# Shaping a nanobody against a fimbrial protein

## The starting design

The starting design is a 125-residue nanobody (VHH) that sits with all three of its binding loops against a fimbrial protein from Enterobacteriaceae, possibly a single domain of that protein. All structures and binding effects described here come from a structure prediction model, not from experiments.

Target sequence: MNFGKIPVADFSTTQGTAAAGHKVTKTVQVKCTGMLDENIVYSTFNADPVDSSANMMKVLGNDDVGIMIYDKWDRMVKVTGGKMDMDMGVNNGGAETNSLTFSAAPASATGARPQPGTFEAYATITLEITN

Starting nanobody: QVQLVESGGGLVQAGGSLRLSCAASGRSISRYVMGWFRQAPGKEREFVAAIFRVDGSTYYADSVKGRFTISRDNAKNTVYLQMNSLKPEDTAVYYCAADGPGSPDLTSPSSYAYWGQGTQVTVSS

Co-folded model of the target and the binder:
């Protein structure tokens, strides 16, 4: 997932407000087998949070930058075990292709506009099946 | 895939209560975000409430918040709308809906692929 170049001026001076026009959306398909009709698949997002907010993940290389995560319904996802909805596919004999759609957007972690530079971050997405 | 049938509509005096039911068949409602919409004569279909499948959280239109409660019973494969403190402006056909793939807008009818036939609610003053 790559934001490309982001002008410093596109960062809000309001902590936790996404830099407009820099949200990136990703869809990942997951093939599942042995699924019962009542089973659902969901995902859980985990990353190091910004000290002031569980809704924003830390980045390496810039203390003023964080990353906001959104589910397919554009709801903010807590980065400390927040659950994300998935599109449930058609169940054909226990086989289905499900998909995860989520968005990430850079934001000011502190309310300051960040200094120029490169940043990157890492997260874990865990897939779970309920019964 | 899923078939939805609403019931529980009727005529009620302002200030009264009704409980709508949406019975589902063909698929488990646990697989869907379930919603209620309504349509008054001459108006477009408007969002009322939704209940998410994963965390069971709910979301309401401002016009009904605090008065209406969406719930579901996965064992009975049924979604409910408890409507309290009803007002004449709540008069509409109420529709149950289940989401379709890839739609990001919870409040748009286009995000929902499966619909019931509707049940009439009439609130008299």
């Amino acid at each position: 997932m790559n934001f490309g170049k982001i002008p410093v001026a596109d960062f809000s001076t309001t902590q936790g407000t996404a830099a407009a026009g820099h949200k990136v959306t990703k869809t990942v398909q997951v093939k599942c087998t042995g699924m019962l009709d009542e089973n659902i698949v969901y995902s859980t997002f985990n990353a190091d949070p910004v000290d002031s907010s569980a809704n924003m993940m830390k980045v390496l290389g810039n203390d003023d930058v964080g990353i906001m995560i959104y589910d397919k319904w554009d709801r903010m996802v807590k980065v400390t075990g927040g659950k994300m909805d998935m599109d449930m596919g058609v169940n054909n004999g226990g086989a289905e292709t499900n998909s995860l759609t989520f968005s990430a957007a850079p934001a000011s972690a502190t309310g300051a506009r960040p200094q120029p530079g490169t940043f990157e971050a890492y997260a874990t997405i865990t897939l779970e099946i309920t019964n | 895939q899923v078939q939805l049938v609403e019931s529980g509509g009727g005529l009620v005096q302002a200030g009264g209560s009704l409980r709508l039911s949406c019975a589902a068949s063909g698929r488990s409602i646990s697989r869907y975000v379930m919603g209620w919409f309504r349509q008054a004569p001459g108006k477009e279909r408007e969002f009322v409430a939704a209940i998410f499948r994963v965390d069971g959280s709910t979301y309401y239109a401002d016009s009904v918040k605090g008065r209406f409660t969406i719930s579901r019973d996965n064992a009975k494969n049924t979604v409910y709308l408890q409507m309290n403190s009803l007002k004449p402006e709540d008069t509409a056909v109420y529709y149950c809906a289940a989401d379709g793939p890839g739609s990001p807008d919870l409040t748009s009818p286009s995000s929902y692929a499966y619909w019931g036939q509707g049940t009439q609610v009439t609130v008299s003053s």

Residues are numbered sequentially along each chain, with no antibody numbering scheme.

In CDR1, S28, S30 and R31 hydrogen-bond to the target's D37–N39 loop, and R31 also reaches target G89 and E96. In CDR2, V54 rests on target Y42, K83 and D85, while F52, D55 and S57 meet target R75. The target's W73 is surrounded by nanobody V33, F52, D99 and L106, with D99 also lying near target K72 and D87.

Every edit is made to the nanobody, and each design is built from and compared with the best one so far, called the incumbent.

## CDR3 around the target's W73

What does L106Y, in CDR3, do to binding?

Prediction: L106Y is predicted to be harmless, with no clear gain. Tyrosine packs against target W73 as leucine does, and nanobody Y59 replaces S57 as a hydrogen-bond partner of target R75. Either an aliphatic or an aromatic group seems able to cover this part of the tryptophan. The starting design remains the incumbent.

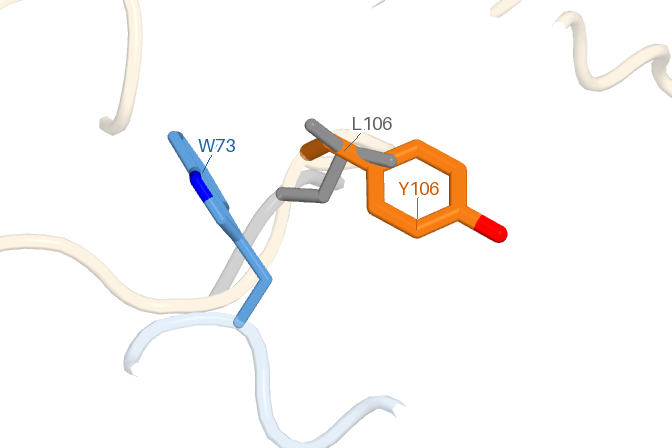
L106Y beside target W73, with the old side chain in gray, the new one in orange and target residues in blue, as in all the close-ups. Here and below, any dashes link polar atoms that lie close in one sampled model; only those that persist from model to model count as bonds in the text.

How does S111D, farther along CDR3, fare?

Prediction: S111D is expected to reduce affinity. The serine only grazes target W73, yet with aspartate the model cannot place the nanobody confidently. So faint a contact does not explain the loss. The incumbent stays.

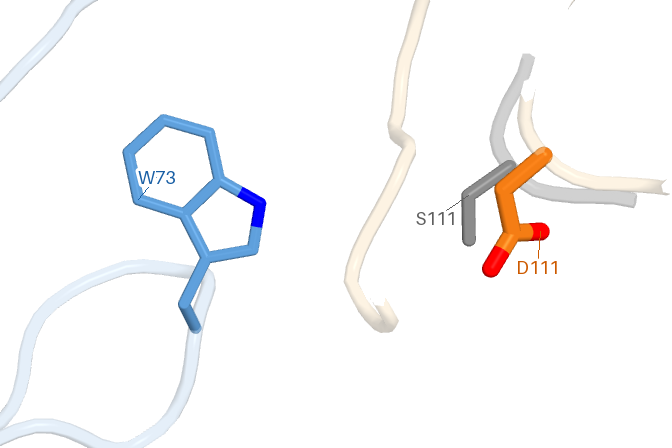
S111D shown with target W73.

What follows from D99M, at the base of CDR3?

Prediction: The D99M design is predicted to bind more tightly. Aspartate forms a salt bridge with target K72 and touches W73, but it also sits near the negative charge of target D87. Methionine keeps only the packing on W73. Elsewhere, nanobody S30 gains contact with target I40, R31 gains a salt bridge to target D37 while losing its bond to N39, and R53 bonds to the backbone of target V41.

A neutral, flexible side chain probably suits this spot because it covers the tryptophan without repelling D87. This design becomes the incumbent.

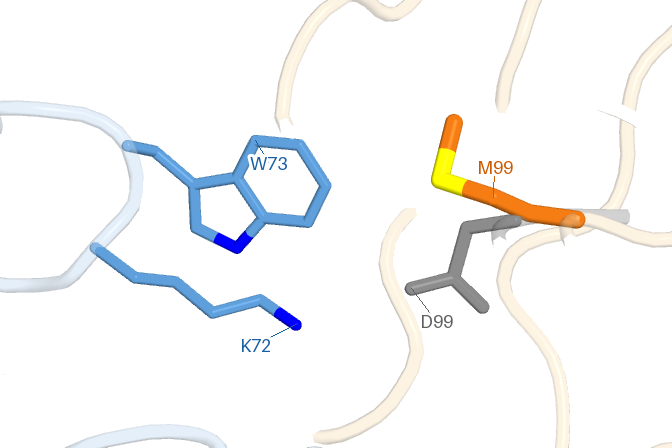
D99M with target K72 and W73.

## Charged and aromatic contacts across the loops

What is the effect of R27A in CDR1?

Prediction: R27A is predicted to be harmful. In the incumbent, R27 forms a salt bridge with target D37, whereas alanine makes no lasting contact. Nanobody S28 also lets go of D37, and S30 loses its bond to the backbone of target E38. The arginine may help hold CDR1 against this acidic loop, and it is retained.

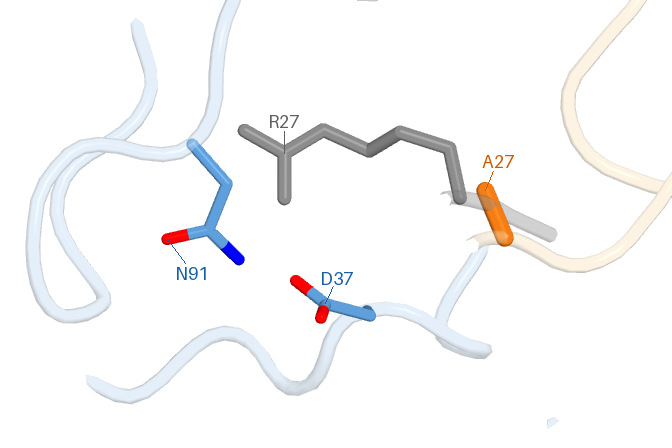
R27A with target D37 and N91.

How does the interface respond to F52V in CDR2?

Prediction: With F52V, the nanobody is predicted to bind more weakly. Phenylalanine lies against both W73 and R75 of the target, while valine reaches only W73. The contacts that nanobody S30, R31 and R53 gained with D99M also disappear. A broad ring seems useful for spanning the tryptophan and the arginine together, so F52 stays.

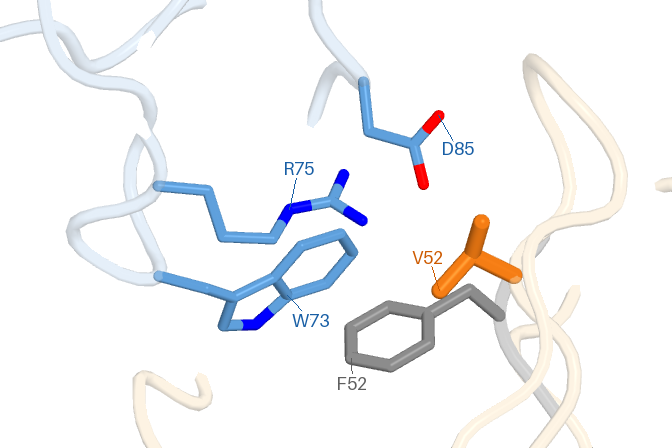
F52V with target W73, R75 and D85.

What happens with M99E in CDR3?

Prediction: M99E is expected to reduce affinity. Glutamate still packs on target W73 and restores the salt bridge to K72, but brings a negative charge back beside D87. Nanobody R53 also loses a salt bridge to target D85. Both acids tried here fall behind methionine, suggesting that pairing with K72 does not repay the cost of approaching D87. The incumbent keeps M99.

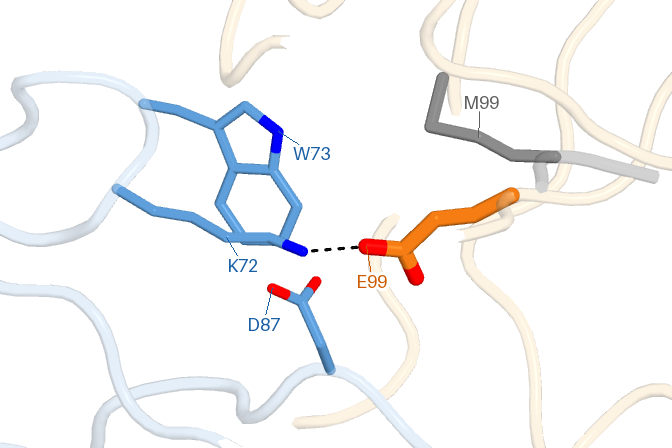
M99E with target K72, W73 and D87.

What comes of combining V33K in CDR1 with V54W in CDR2?

Prediction: The pair is predicted to be severely damaging, leaving no reliable bound arrangement. In the incumbent, V33 touches target W73, and V54 fits against target Y42, K83 and D85. Lysine could put an unwelcome charge near target K72, or tryptophan could be too bulky, but the two effects cannot be separated. Neither edit is kept.

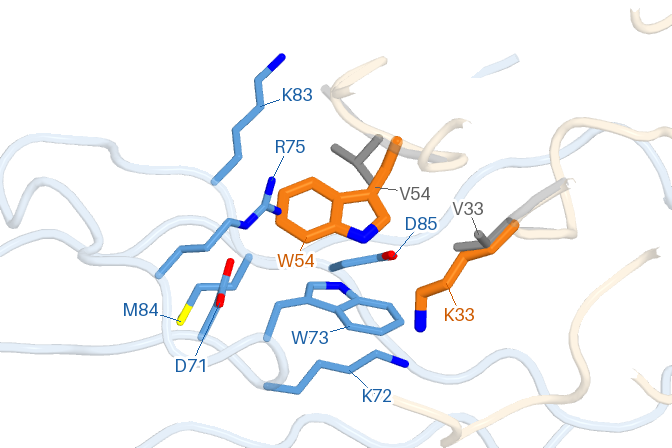
V54W and V33K laid onto the incumbent's pose, with target D71, K72, W73, R75 and K83–D85.

How does D55Y in CDR2 fare?

Prediction: This design is predicted to bind much more weakly. Aspartate pairs with target R75; with tyrosine, the model finds no convincing placement for the nanobody. Losing the charge, adding bulk or both could be responsible. D55 stays.

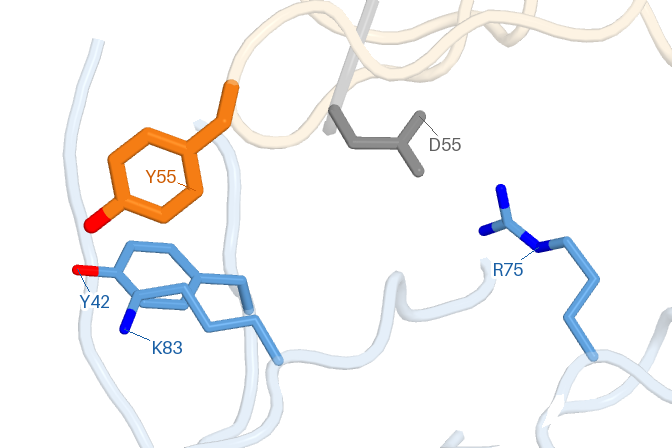
D55Y with target Y42, R75 and K83.

## The middle of CDR3

What does P104R do to binding?

Prediction: P104R is expected to enhance affinity. Proline rests on target W73, whereas arginine forms a salt bridge with target D87 and packs along K72. That brings two positive charges close, but the pairing with D87 apparently outweighs the repulsion. The same acid that seems to disfavor a negative residue at nanobody position 99 now has a partner. This design, carrying D99M and P104R, becomes the incumbent.

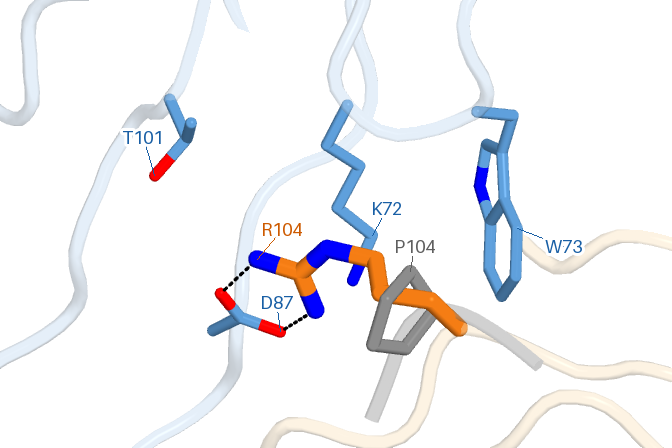
P104R with target K72, W73, D87 and T101.

What follows from G102I together with L106K?

Prediction: Together they are predicted to be highly damaging, and the complex can no longer be modelled with confidence. In the incumbent, G102 just brushes target D87 and L106 packs on target W73. Isoleucine may restrict a loop that needs glycine's flexibility, and lysine may cover the tryptophan less well than leucine or tyrosine. Neither edit can be singled out, and both are dropped.

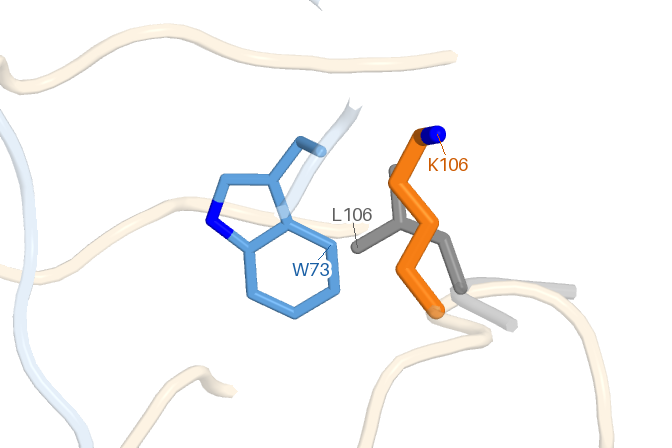
L106K beside target W73.

## CDR1 and CDR2 along the target's D37–Y42 stretch

What is the effect of S30Y in CDR1?

Prediction: S30Y is predicted to be harmful. Serine hydrogen-bonds to the backbone of target E38 and touches I40. Tyrosine keeps the I40 contact but loses the bond, and nanobody S28 no longer packs on E38. A small hydroxyl-bearing side chain appears better suited to working so close to the target's backbone. S30 stays.

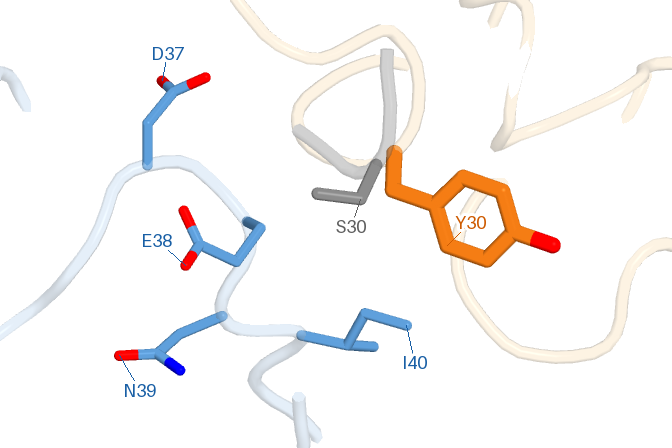
S30Y with target D37, E38, N39 and I40.

What happens when R53Y and V54T are combined in CDR2?

Prediction: A far weaker interaction is predicted, with no dependable placement on the target. The incumbent's R53 bonds to the backbone of target V41, pairs with D85 and lies against M88, while its V54 packs on target Y42 and D85. Tyrosine cannot supply the salt bridge, and threonine makes a nonpolar contact more polar. Either could matter, and neither is carried forward.

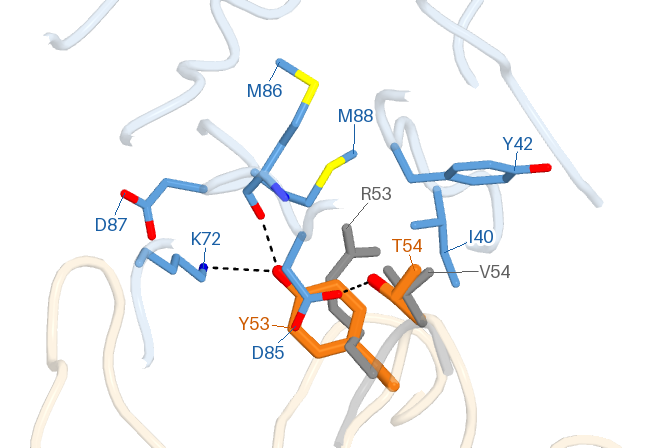
R53Y and V54T with target I40, Y42, K72 and D85–M88.

What comes of pairing V54I in CDR2 with S103A in CDR3?

Prediction: The combination is predicted to be advantageous. Isoleucine packs on target Y42 and D85 just as valine does, and alanine, like serine, only skims target W73. Isoleucine's extra carbon might fill the space better, but the contacts do not explain the gain or show which edit supplies it. Both join the incumbent.

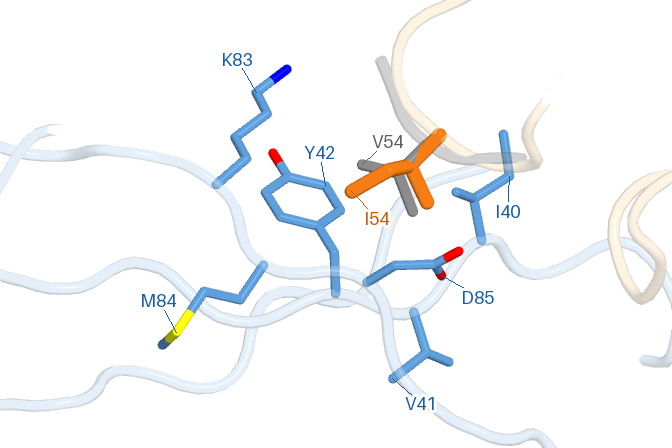
V54I with target I40–Y42 and K83–D85.

How does R31Y in CDR1 fare?

Prediction: R31Y is expected to reduce affinity sharply. Arginine forms salt bridges with target D37 and E96 and hydrogen-bonds to the backbones of D37 and G89. Tyrosine instead packs on target I40 and M88. Nanobody R27 picks up E96, but S28 loses its contacts with target D37 and E38. Hydrophobic packing seems a poor substitute for a charged network linking several target segments. R31 stays.

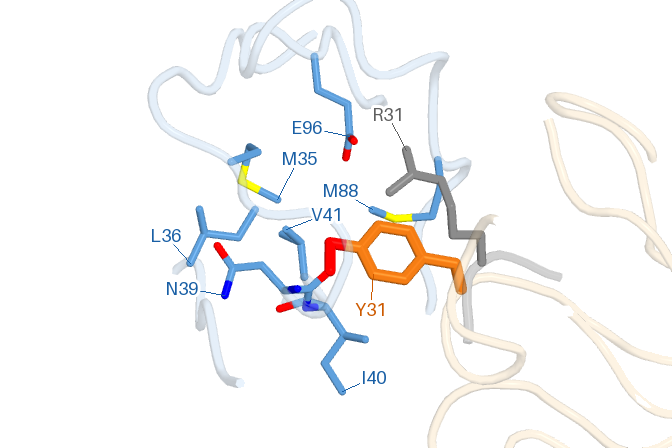
R31Y with target M35, L36, N39–V41, M88 and E96.

## CDR3 beside the target's K72 and D87

What does R104P do in the current incumbent?

Prediction: Returning to proline is predicted to make the nanobody bind much more weakly. The salt bridge to target D87 and the packing on K72 vanish, proline hardly reaches target W73, and nanobody L106 loses its own contact with W73. This supports a direct role for the arginine and suggests that it also helps position CDR3. R104 stays.

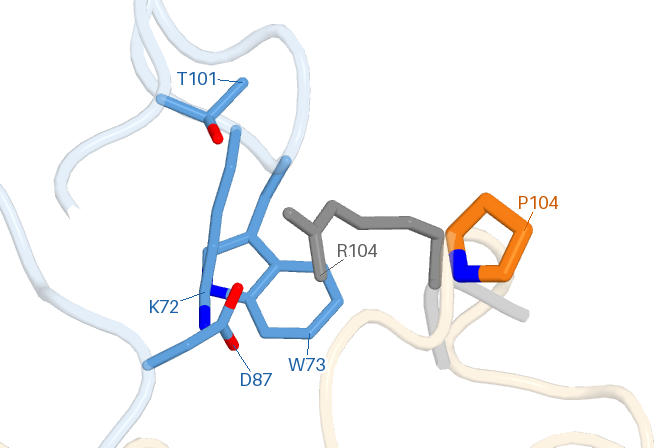
R104P with target K72, W73, D87 and T101.

## What the target wants from a binder

The best design overall carries V54I, D99M, S103A and P104R. It is predicted to bind much more tightly than the starting design, although its modelled interface is only moderately confident.

Final nanobody: QVQLVESGGGLVQAGGSLRLSCAASGRSISRYVMGWFRQAPGKEREFVAAIFRIDGSTYYADSVKGRFTISRDNAKNTVYLQMNSLKPEDTAVYYCAAMGPGARDLTSPSSYAYWGQGTQVTVSS

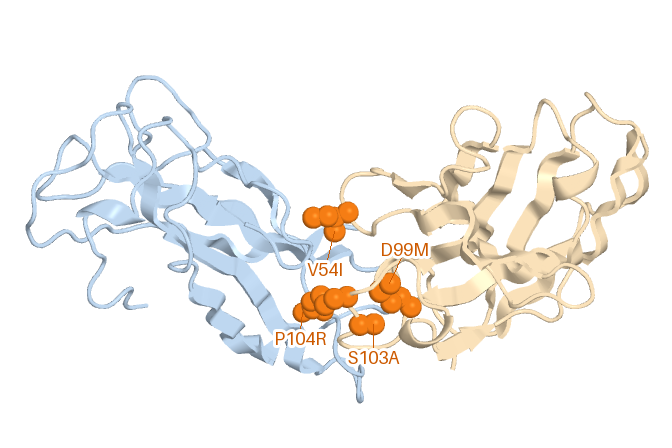
The final complex, with the target in pale blue, the nanobody in pale orange and side chains that differ from the start as orange spheres.

The predictions favor positive charge facing the target's acidic residues: nanobody R27 and R31 toward D37, R31 also toward E96, and R104 toward D87. R53 pairs with target D85, though it is never edited alone. Target R75 is best met by an acid at nanobody position 55 and an aromatic ring at 52.

Around target W73, the predictions favor uncharged packing, with methionine at nanobody position 99 and leucine or tyrosine at 106, alongside V33 and F52. Serine at 30 suits the backbone of target E38, and valine or isoleucine at 54 fits against target Y42, with isoleucine tested only alongside S103A.

They disfavor acids at nanobody position 99, aspartate at 111, proline at 104, side-chain shortening at 27 or 52, and tyrosine in place of the polar contacts at 30, 31 or 55. The pairs V33K with V54W, G102I with L106K, and R53Y with V54T are also disfavored, although their individual effects remain unknown.